The target was CcmA, a bacterial integral membrane protein involved in cell shape determination.

Target sequence: MFNKDEKIKIKDAETIIGPSVKVKGEFNGQGDIIIEGIFEGTLKTANALYVGDKAKVKADIEAKDARVGGEIIGNLKLRGYLEIGPVAKIFGDIEATSLSVAQGAIINGDIKMSHEKQPAAKNGKADETNE

Starting nanobody sequence, numbered sequentially: EVQLVESGGGLVQPGGSLTLSCAASGFRFDLYGMAWYRQAPGKKRELVAGITAFGVTKYMDSVKGRFTISRDNAKNSVYLQMNSLRAEDTAVYYCAAARFLRSPPAYWGQGTLVTVSS

The two are predicted to dock like this:
Amino acid sequence: MFNKDEKIKIKDAETIIGPSVKVKGEFNGQGDIIIEGIFEGTLKTANALYVGDKAKVKADIEAKDARVGGEIIGNLKLRGYLEIGPVAKIFGDIEATSLSVAQGAIINGDIKMSHEKQPAAKNGKADETNE
Amino acid sequence: EVQLVESGGGLVQPGGSLTLSCAASGFRFDLYGMAWYRQAPGKKRELVAGITAFGVTKYMDSVKGRFTISRDNAKNSVYLQMNSLRAEDTAVYYCAAARFLRSPPAYWGQGTLVTVSS
Repeated sequence: MFNKDEKIKIKDAETIIGPSVKVKGEFNGQGDIIIEGIFEGTLKTANALYVGDKAKVKADIEAKDARVGGEIIGNLKLRGYLEIGPVAKIFGDIEATSLSVAQGAIINGDIKMSHEKQPAAKNGKADETNE
Repeated sequence: EVQLVESGGGLVQPGGSLTLSCAASGFRFDLYGMAWYRQAPGKKRELVAGITAFGVTKYMDSVKGRFTISRDNAKNSVYLQMNSLRAEDTAVYYCAAARFLRSPPAYWGQGTLVTVSS
């Protein structure tokens, strides 16, 4: 009987822009977008945006959630959560409902925290301790 | 097929230590936050500790200072070091994966039993 662990499933993203790809223009999507290369222009999705550690994005961004590992020049307008990695560099303004920042990130711009996504249950707030 | 396989559970005396391991396969491990949940008999499953894709950690209050979550992306594995164990830590511990820790987990392991008893 063969071990099913050997199967690799890639179903987590609707769009992947690989590390050797450069795209310029307007991108509007509904699903998750992974950017590992270079993107310039306008980037919108109804769901999550992932910017890889070596990615360079010069764009205005609208998304639900985002994880940023690389460089962004432009403004991020998120309806939800933003994770920022230790080598991330963000030059522009950020709007999100909550924020997680790894040690070492560079953020140069204004941060606006939108309205609370959902009140935690009373006394059930294990508050975000993200720094 | 996605799999999360926990190991390292067992019986331990109060004050003792255990290390739980979770081996992941079938998905892009580097894109996921990982977490340990636990469920004691008759209780709801609760988040014990989480670690984001970037390594930022989060703990429930009762385990802070005693438990340490870590991950090794080269081995597609996440760990929970449990020190100074107490009777109330007795539970089935589950490994879980979520794109964002604030989201419900997309994948669950089968669980490993930890019993803390004199």

Every structure and binding effect described here was computed rather than measured.

The first candidate carried R102S, an edit predicted to weaken the interaction with the target. In the starting design, Arg102 of the binder's CDR3 loop lay against target Tyr81 and hydrogen-bonded to target Ser98. The serine variant could not be placed reliably, so its contacts were unknown. Arginine's long reach may have helped in this particular setting, and the starting design remained the incumbent.

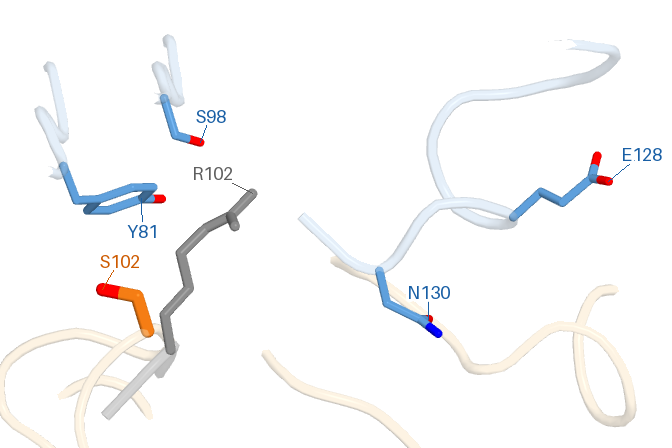
R102S is shown with the old side chain in gray, the new one in orange, and target residues, including Tyr81 and Ser98, in blue. In every panel, a dashed line is a polar contact in that particular model; the discussion ignores those that don't recur across predictions.

Against the target, the F100T candidate was predicted to perform worse than the incumbent. Phe100 in CDR3 had nestled among target Ala48, Tyr50, Asp65, Ala66, Arg67, Tyr81 and Glu83. No dependable arrangement emerged with threonine, whose small side chain probably could not cover a patch that suited a broad ring.

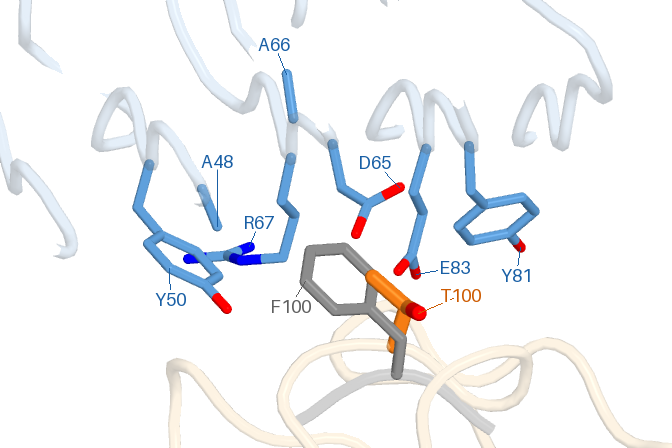
F100T is shown among target residues including Tyr50, Arg67 and Tyr81.

When binding was computed for A53S/R99F/P104E, the candidate bound less strongly than the incumbent. Ala53 in CDR2 had rested on target Arg67, while Pro104 in CDR3 had no lasting contact. Binder Arg99, also in CDR3, had formed a salt bridge with target Asp32, packed against and hydrogen-bonded to target Tyr50, and made a backbone hydrogen bond to target Arg67. The new complex was uncertain, and no single edit could be blamed.

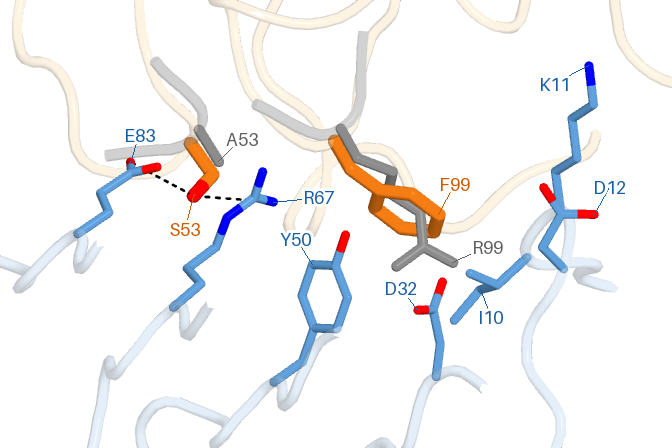
R99F and A53S are shown with target Asp32, Tyr50, Arg67 and Glu83.

In predicted binding, the candidate with R99F alone was impaired. Its position on the target was unresolved, but phenylalanine could supply neither arginine's charge for target Asp32 nor its side-chain hydrogen bond to target Tyr50. Giving up those interactions with nothing to compensate was a plausible cause.

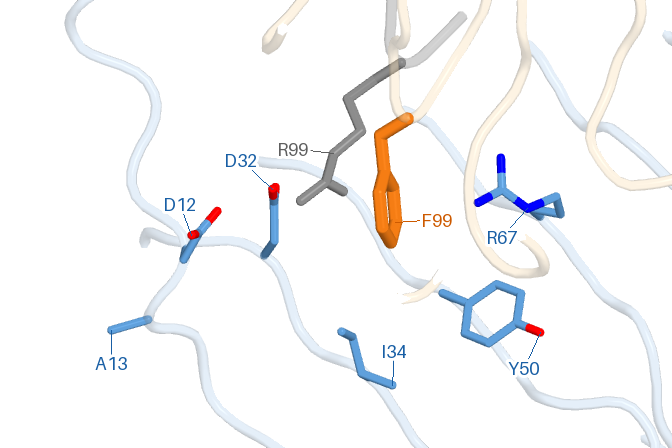
R99F is shown beside target Asp32, Ile34, Tyr50 and Arg67.

Following F54L, the binder was expected to hold the target less tightly. Phe54 in CDR2 had spanned two stretches of the target, Arg67 to Gly69 and Glu83 to Pro86. Leucine preserved the hydrophobic character but gave no trustworthy placement, suggesting that the ring's size and flat shape mattered too.

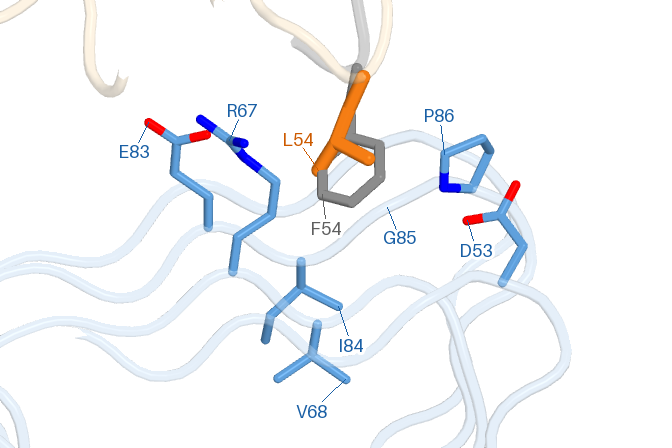
F54L is shown with target Arg67, Val68 and Glu83 through Pro86.

The takeaway for G26T/K58I/F100N was that predicted binding deteriorated. Neither Gly26 in CDR1 nor Lys58 in CDR2 had touched the target consistently. Suspicion therefore fell on the loss of binder Phe100 from the surface around target Tyr50 and Tyr81, although the edits came together and the new contacts could not be established.

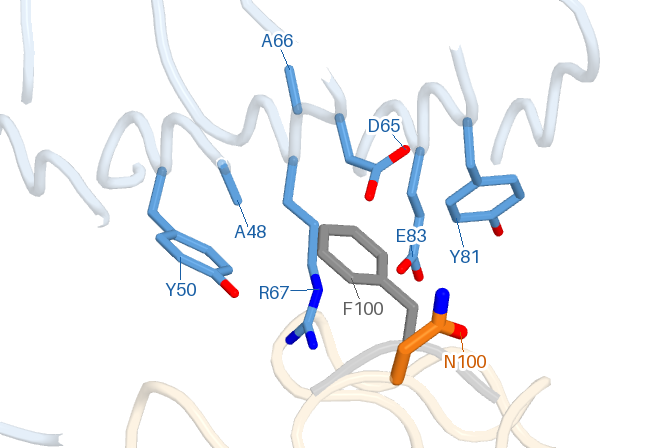
F100N is shown facing target Tyr50, Arg67, Tyr81 and their neighbors.

The thing to know about R99L/R102D/A106D was that it weakened the modeled interaction. These CDR3 edits removed the arginine that had paired with target Asp32 and the one that had reached target Tyr81 and Ser98, while binder Ala106 had held no regular partner. The candidate's placement was unclear. Trading two positive charges for two negative ones may have disfavored a surface bearing Asp32, Asp65 and Glu83, but the individual effects could not be separated.

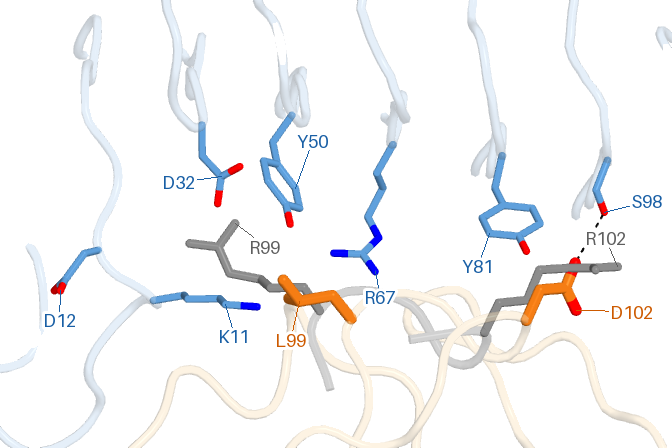
R99L and R102D are shown with target Asp32, Tyr50, Tyr81 and Ser98.

Against the target, the candidate with F100N on its own was expected to fare worse than the incumbent. The binder again had no well-defined seat on the target, so the earlier edits at its positions 26 and 58 were not needed for a loss. A small polar amide seemed a poor substitute for the ring's extensive packing around target Tyr50, Arg67 and Tyr81.

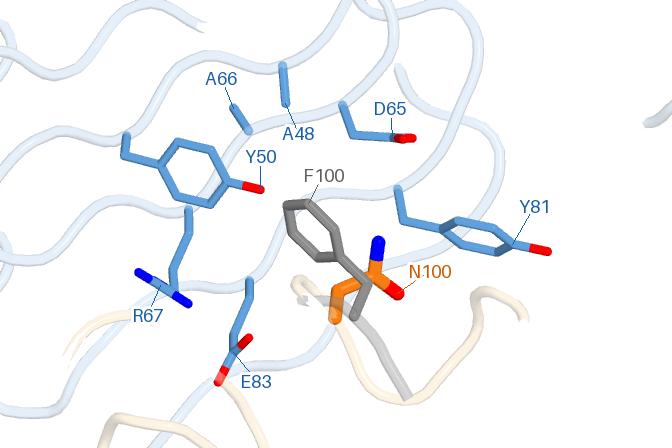
F100N is shown among target Ala48, Tyr50, Asp65, Arg67 and Tyr81.

Assessed for binding, Y32L/V56G/F100K was predicted to attach less strongly than the incumbent. Tyr32 in CDR1 had only grazed target Arg67, and Val56 in CDR2 had leaned on target Ala102. Glycine left no side chain for that contact, and lysine put a flexible, charged chain in place of the binder's Phe100 ring. The latter looked the costliest change, though three simultaneous edits and an uncertain complex left that an inference.

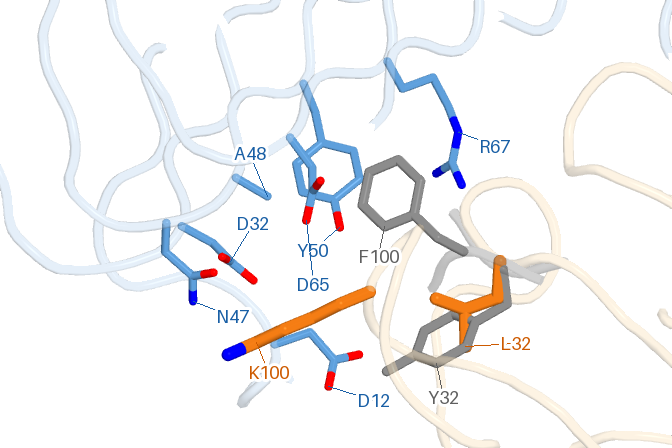
F100K and Y32L are shown with the candidate overlaid on the incumbent's pose, near target Asp32, Tyr50, Asp65 and Arg67.

As far as computed binding went, the R102F candidate was impaired. A phenyl ring might in principle have stacked on target Tyr81, but it could not reproduce the binder arginine's hydrogen bond to target Ser98, and no convincing arrangement appeared. In the starting background, neither a small polar residue nor an aromatic one had made up for Arg102.

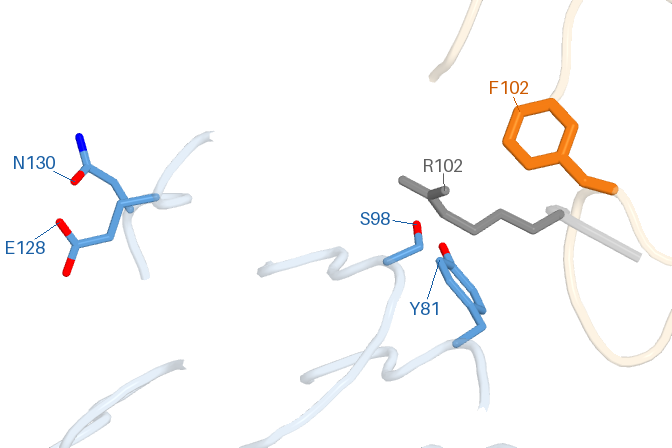
R102F is shown beside target Tyr81, Ser98, Glu128 and Asn130.

After F54L/F100I/R102G, the binder was predicted to grip the target less tightly. Both phenylalanines that had flanked target Arg67 and Glu83 became aliphatic, and the side chain that had met target Tyr81 and Ser98 disappeared. The replacement contacts could not be read with confidence. The result agreed with the single edits at these positions, without showing which loss mattered most.

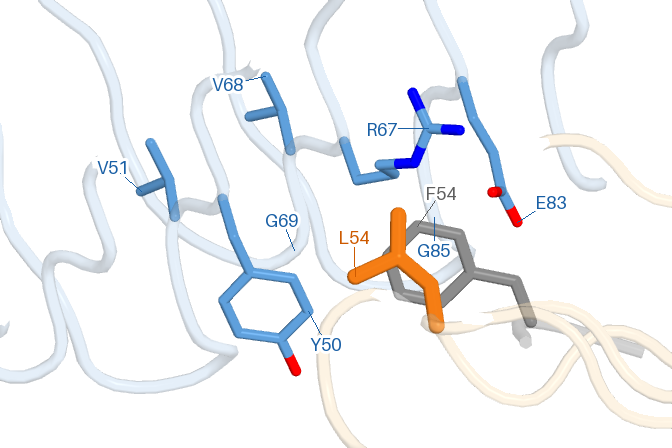
F54L is shown with target Arg67, Val68, Gly69, Glu83 and Gly85.

For T52N, the takeaway was that predicted binding improved. Thr52 in CDR2 had sat against target Glu83. Asparagine kept that contact and added a hydrogen bond to target Ser100, probably because its amide extended farther than threonine's hydroxyl. The edit gained a polar partner without surrendering the old packing, and this candidate became the incumbent.

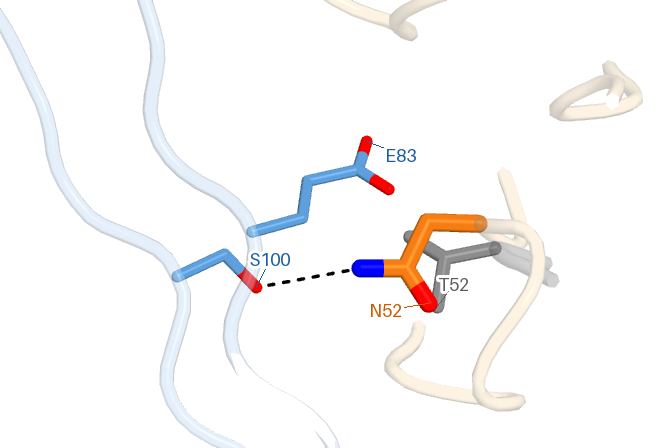
T52N is shown with target Glu83 and Ser100.

The point about L31Y/F100T/R102S, built on the T52N design, was that it greatly weakened the predicted interaction. Leu31 in CDR1 had made a backbone hydrogen bond to target Arg67. In this incumbent, binder Arg102 had a salt bridge to target Glu116 as well as its contacts with Tyr81 and Ser98, and binder Phe100 still covered its broad patch. The candidate found no reliable position, leaving each edit's share of the loss unknown.

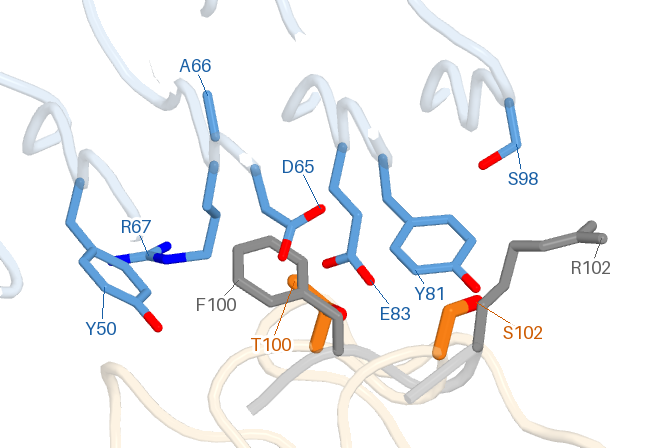
F100T and R102S are shown with target Tyr50, Arg67, Tyr81 and Ser98.

Against the target, the candidate adding only F100T to the incumbent was predicted to perform far worse. The ring that had lain among target Tyr50, Arg67 and Tyr81 was gone, and once more the complex was poorly defined. Binder Asn52 evidently could not compensate. This edit alone sufficed for a large loss, so the preceding candidate said little about L31Y or R102S.

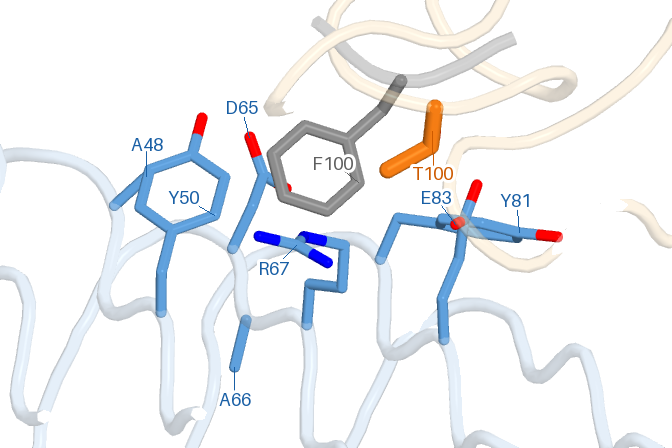
F100T is shown facing target Ala48, Tyr50, Arg67, Tyr81 and Glu83.

When binding was modeled for L31Y/R99P/R102S, the candidate bound more strongly than the incumbent. Binder Tyr31 kept the backbone hydrogen bond to target Arg67 and added packing against target Ile34 and Tyr50, while binder Arg28 picked up a contact with target Ile10. Binder Pro99 retained only the backbone bond to target Arg67, giving up salt bridges to target Glu14 and Asp32 and the contacts with Tyr50. Binder Ser102 still touched target Tyr81 but lost Ser98 and Glu116.

Two arginines that had seemed important were thus dispensable in this combination. Perhaps the new tyrosine took over at target Tyr50 while proline stiffened the loop beside binder Phe100, but no candidate isolated either effect. All three edits joined T52N in the new incumbent.

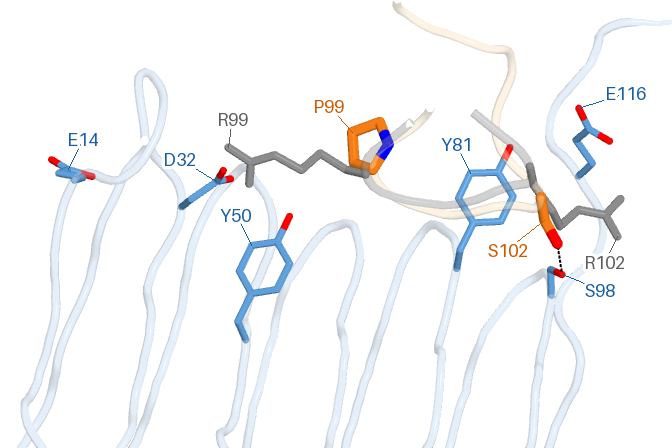
R99P and R102S are shown with target Glu14, Asp32, Tyr50, Tyr81, Ser98 and Glu116.

In terms of expected binding, the A53S candidate was improved. Binder Ala53 had simply rested against target Arg67, whereas serine both packed there and formed a hydrogen bond, a natural pairing of a hydroxyl with arginine. The binder also shifted. Its Arg28 gained a salt bridge to target Glu36 and left target Ile10. At target Arg67, binder Asp30 gained a backbone hydrogen bond and Tyr31 gained packing, while the backbone bonds from Tyr31 and Pro99 were lost. The benefit may have come from this rearrangement as well as from the hydroxyl, and A53S was carried forward.

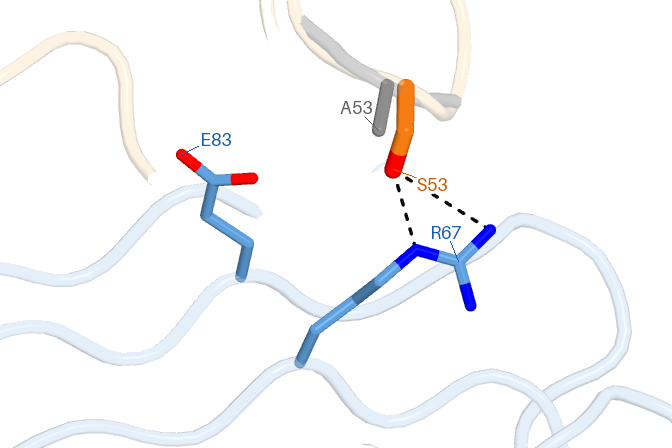
A53S is shown beside target Arg67 and Glu83.

Following S53T/F54Y/S102R, the binder was predicted to hold the target far less tightly. Binder Thr53 kept serine's contacts with target Arg67, and Arg102 kept the packing and a backbone bond at target Tyr81 while regaining target Ser98. Binder Tyr54 hydrogen-bonded to the backbone of target Gly69 but no longer packed against Val68 or Gly69.

The binder moved again, recovering the backbone bonds from its Tyr31 and Pro99 to target Arg67 but losing the Asp30 bond and Tyr31 packing there. A backbone bond from binder Leu101 to target Glu83 also vanished. The added hydroxyl at position 54 may have unseated the ring, but the contacts did not clearly explain so large a loss. None of these edits was kept.

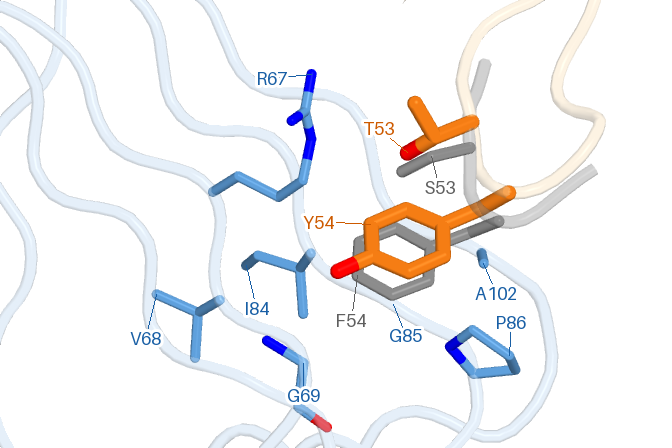
F54Y and S53T are shown with target Arg67 through Gly69 and Ile84 through Pro86.

The takeaway for V56W was that computed binding deteriorated sharply. Binder Val56 had fitted against target Ala102, whereas tryptophan found no persistent partner. Binder Phe54 also lost touch with target Val68, and the backbone bond from binder Leu101 to target Glu83 disappeared. The bulky indole probably did not fit this spot and disturbed the neighboring contacts, and the incumbent stayed in place.

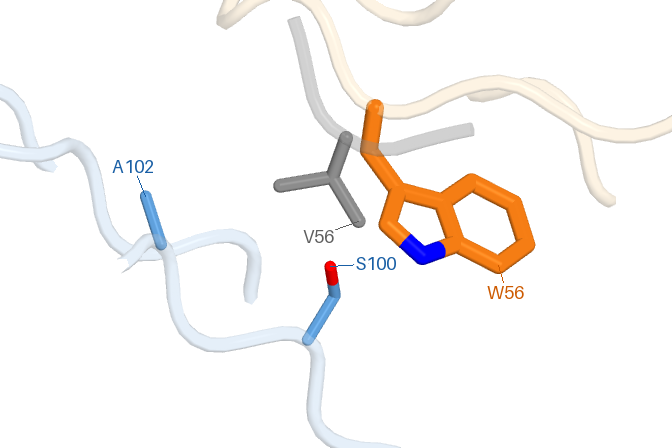
V56W is shown with target Ser100 and Ala102.

The best design overall was L31Y/T52N/A53S/R99P/R102S. It was predicted to bind far better than the starting nanobody, with moderate confidence in the modeled interface.

Final nanobody sequence: EVQLVESGGGLVQPGGSLTLSCAASGFRFDYYGMAWYRQAPGKKRELVAGINSFGVTKYMDSVKGRFTISRDNAKNSVYLQMNSLRAEDTAVYYCAAAPFLSSPPAYWGQGTLVTVSS

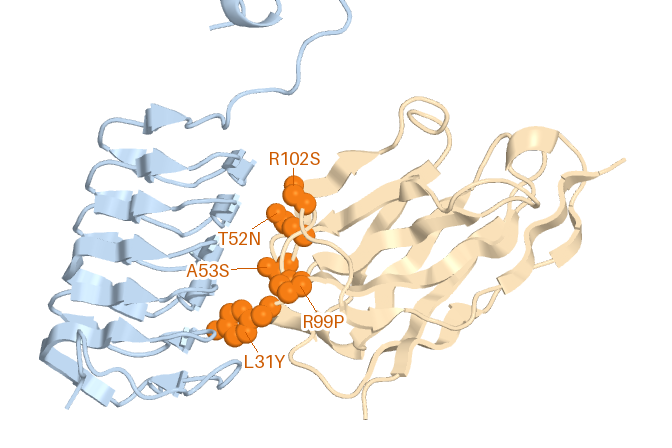
The whole final complex is shown with the target in pale blue, the binder in pale orange, and the side chains that differ from the start as orange spheres.

Above all, the predictions favored two binder phenylalanines flanking target Arg67 and Glu83: Phe100 on the strand surface around target Tyr50 and Tyr81, and Phe54 toward target Val68, Gly69 and Pro86. Beside these, they favored compact polar side chains, with binder Asn52 bonding to target Ser100 and Ser53 to target Arg67, and a modest hydrophobic residue, Val56, against target Ala102. In the final CDR1, Tyr31 covered target Ile34, Tyr50 and Arg67 and joined Arg28 in engaging target Glu36. Backbone hydrogen bonds from binder Asp30, Leu101 and Ser102 to target Arg67, Glu83 and Tyr81, respectively, completed the interface.

The predictions argued against replacing either phenylalanine with a smaller or polar residue, against tryptophan's bulk at binder position 56 and, less certainly, against tyrosine at 54 or added negative charge in CDR3. They favored replacing binder Arg99 and Arg102 only as part of the set Tyr31, Pro99 and Ser102, since each single edit tried at those arginines lowered predicted binding.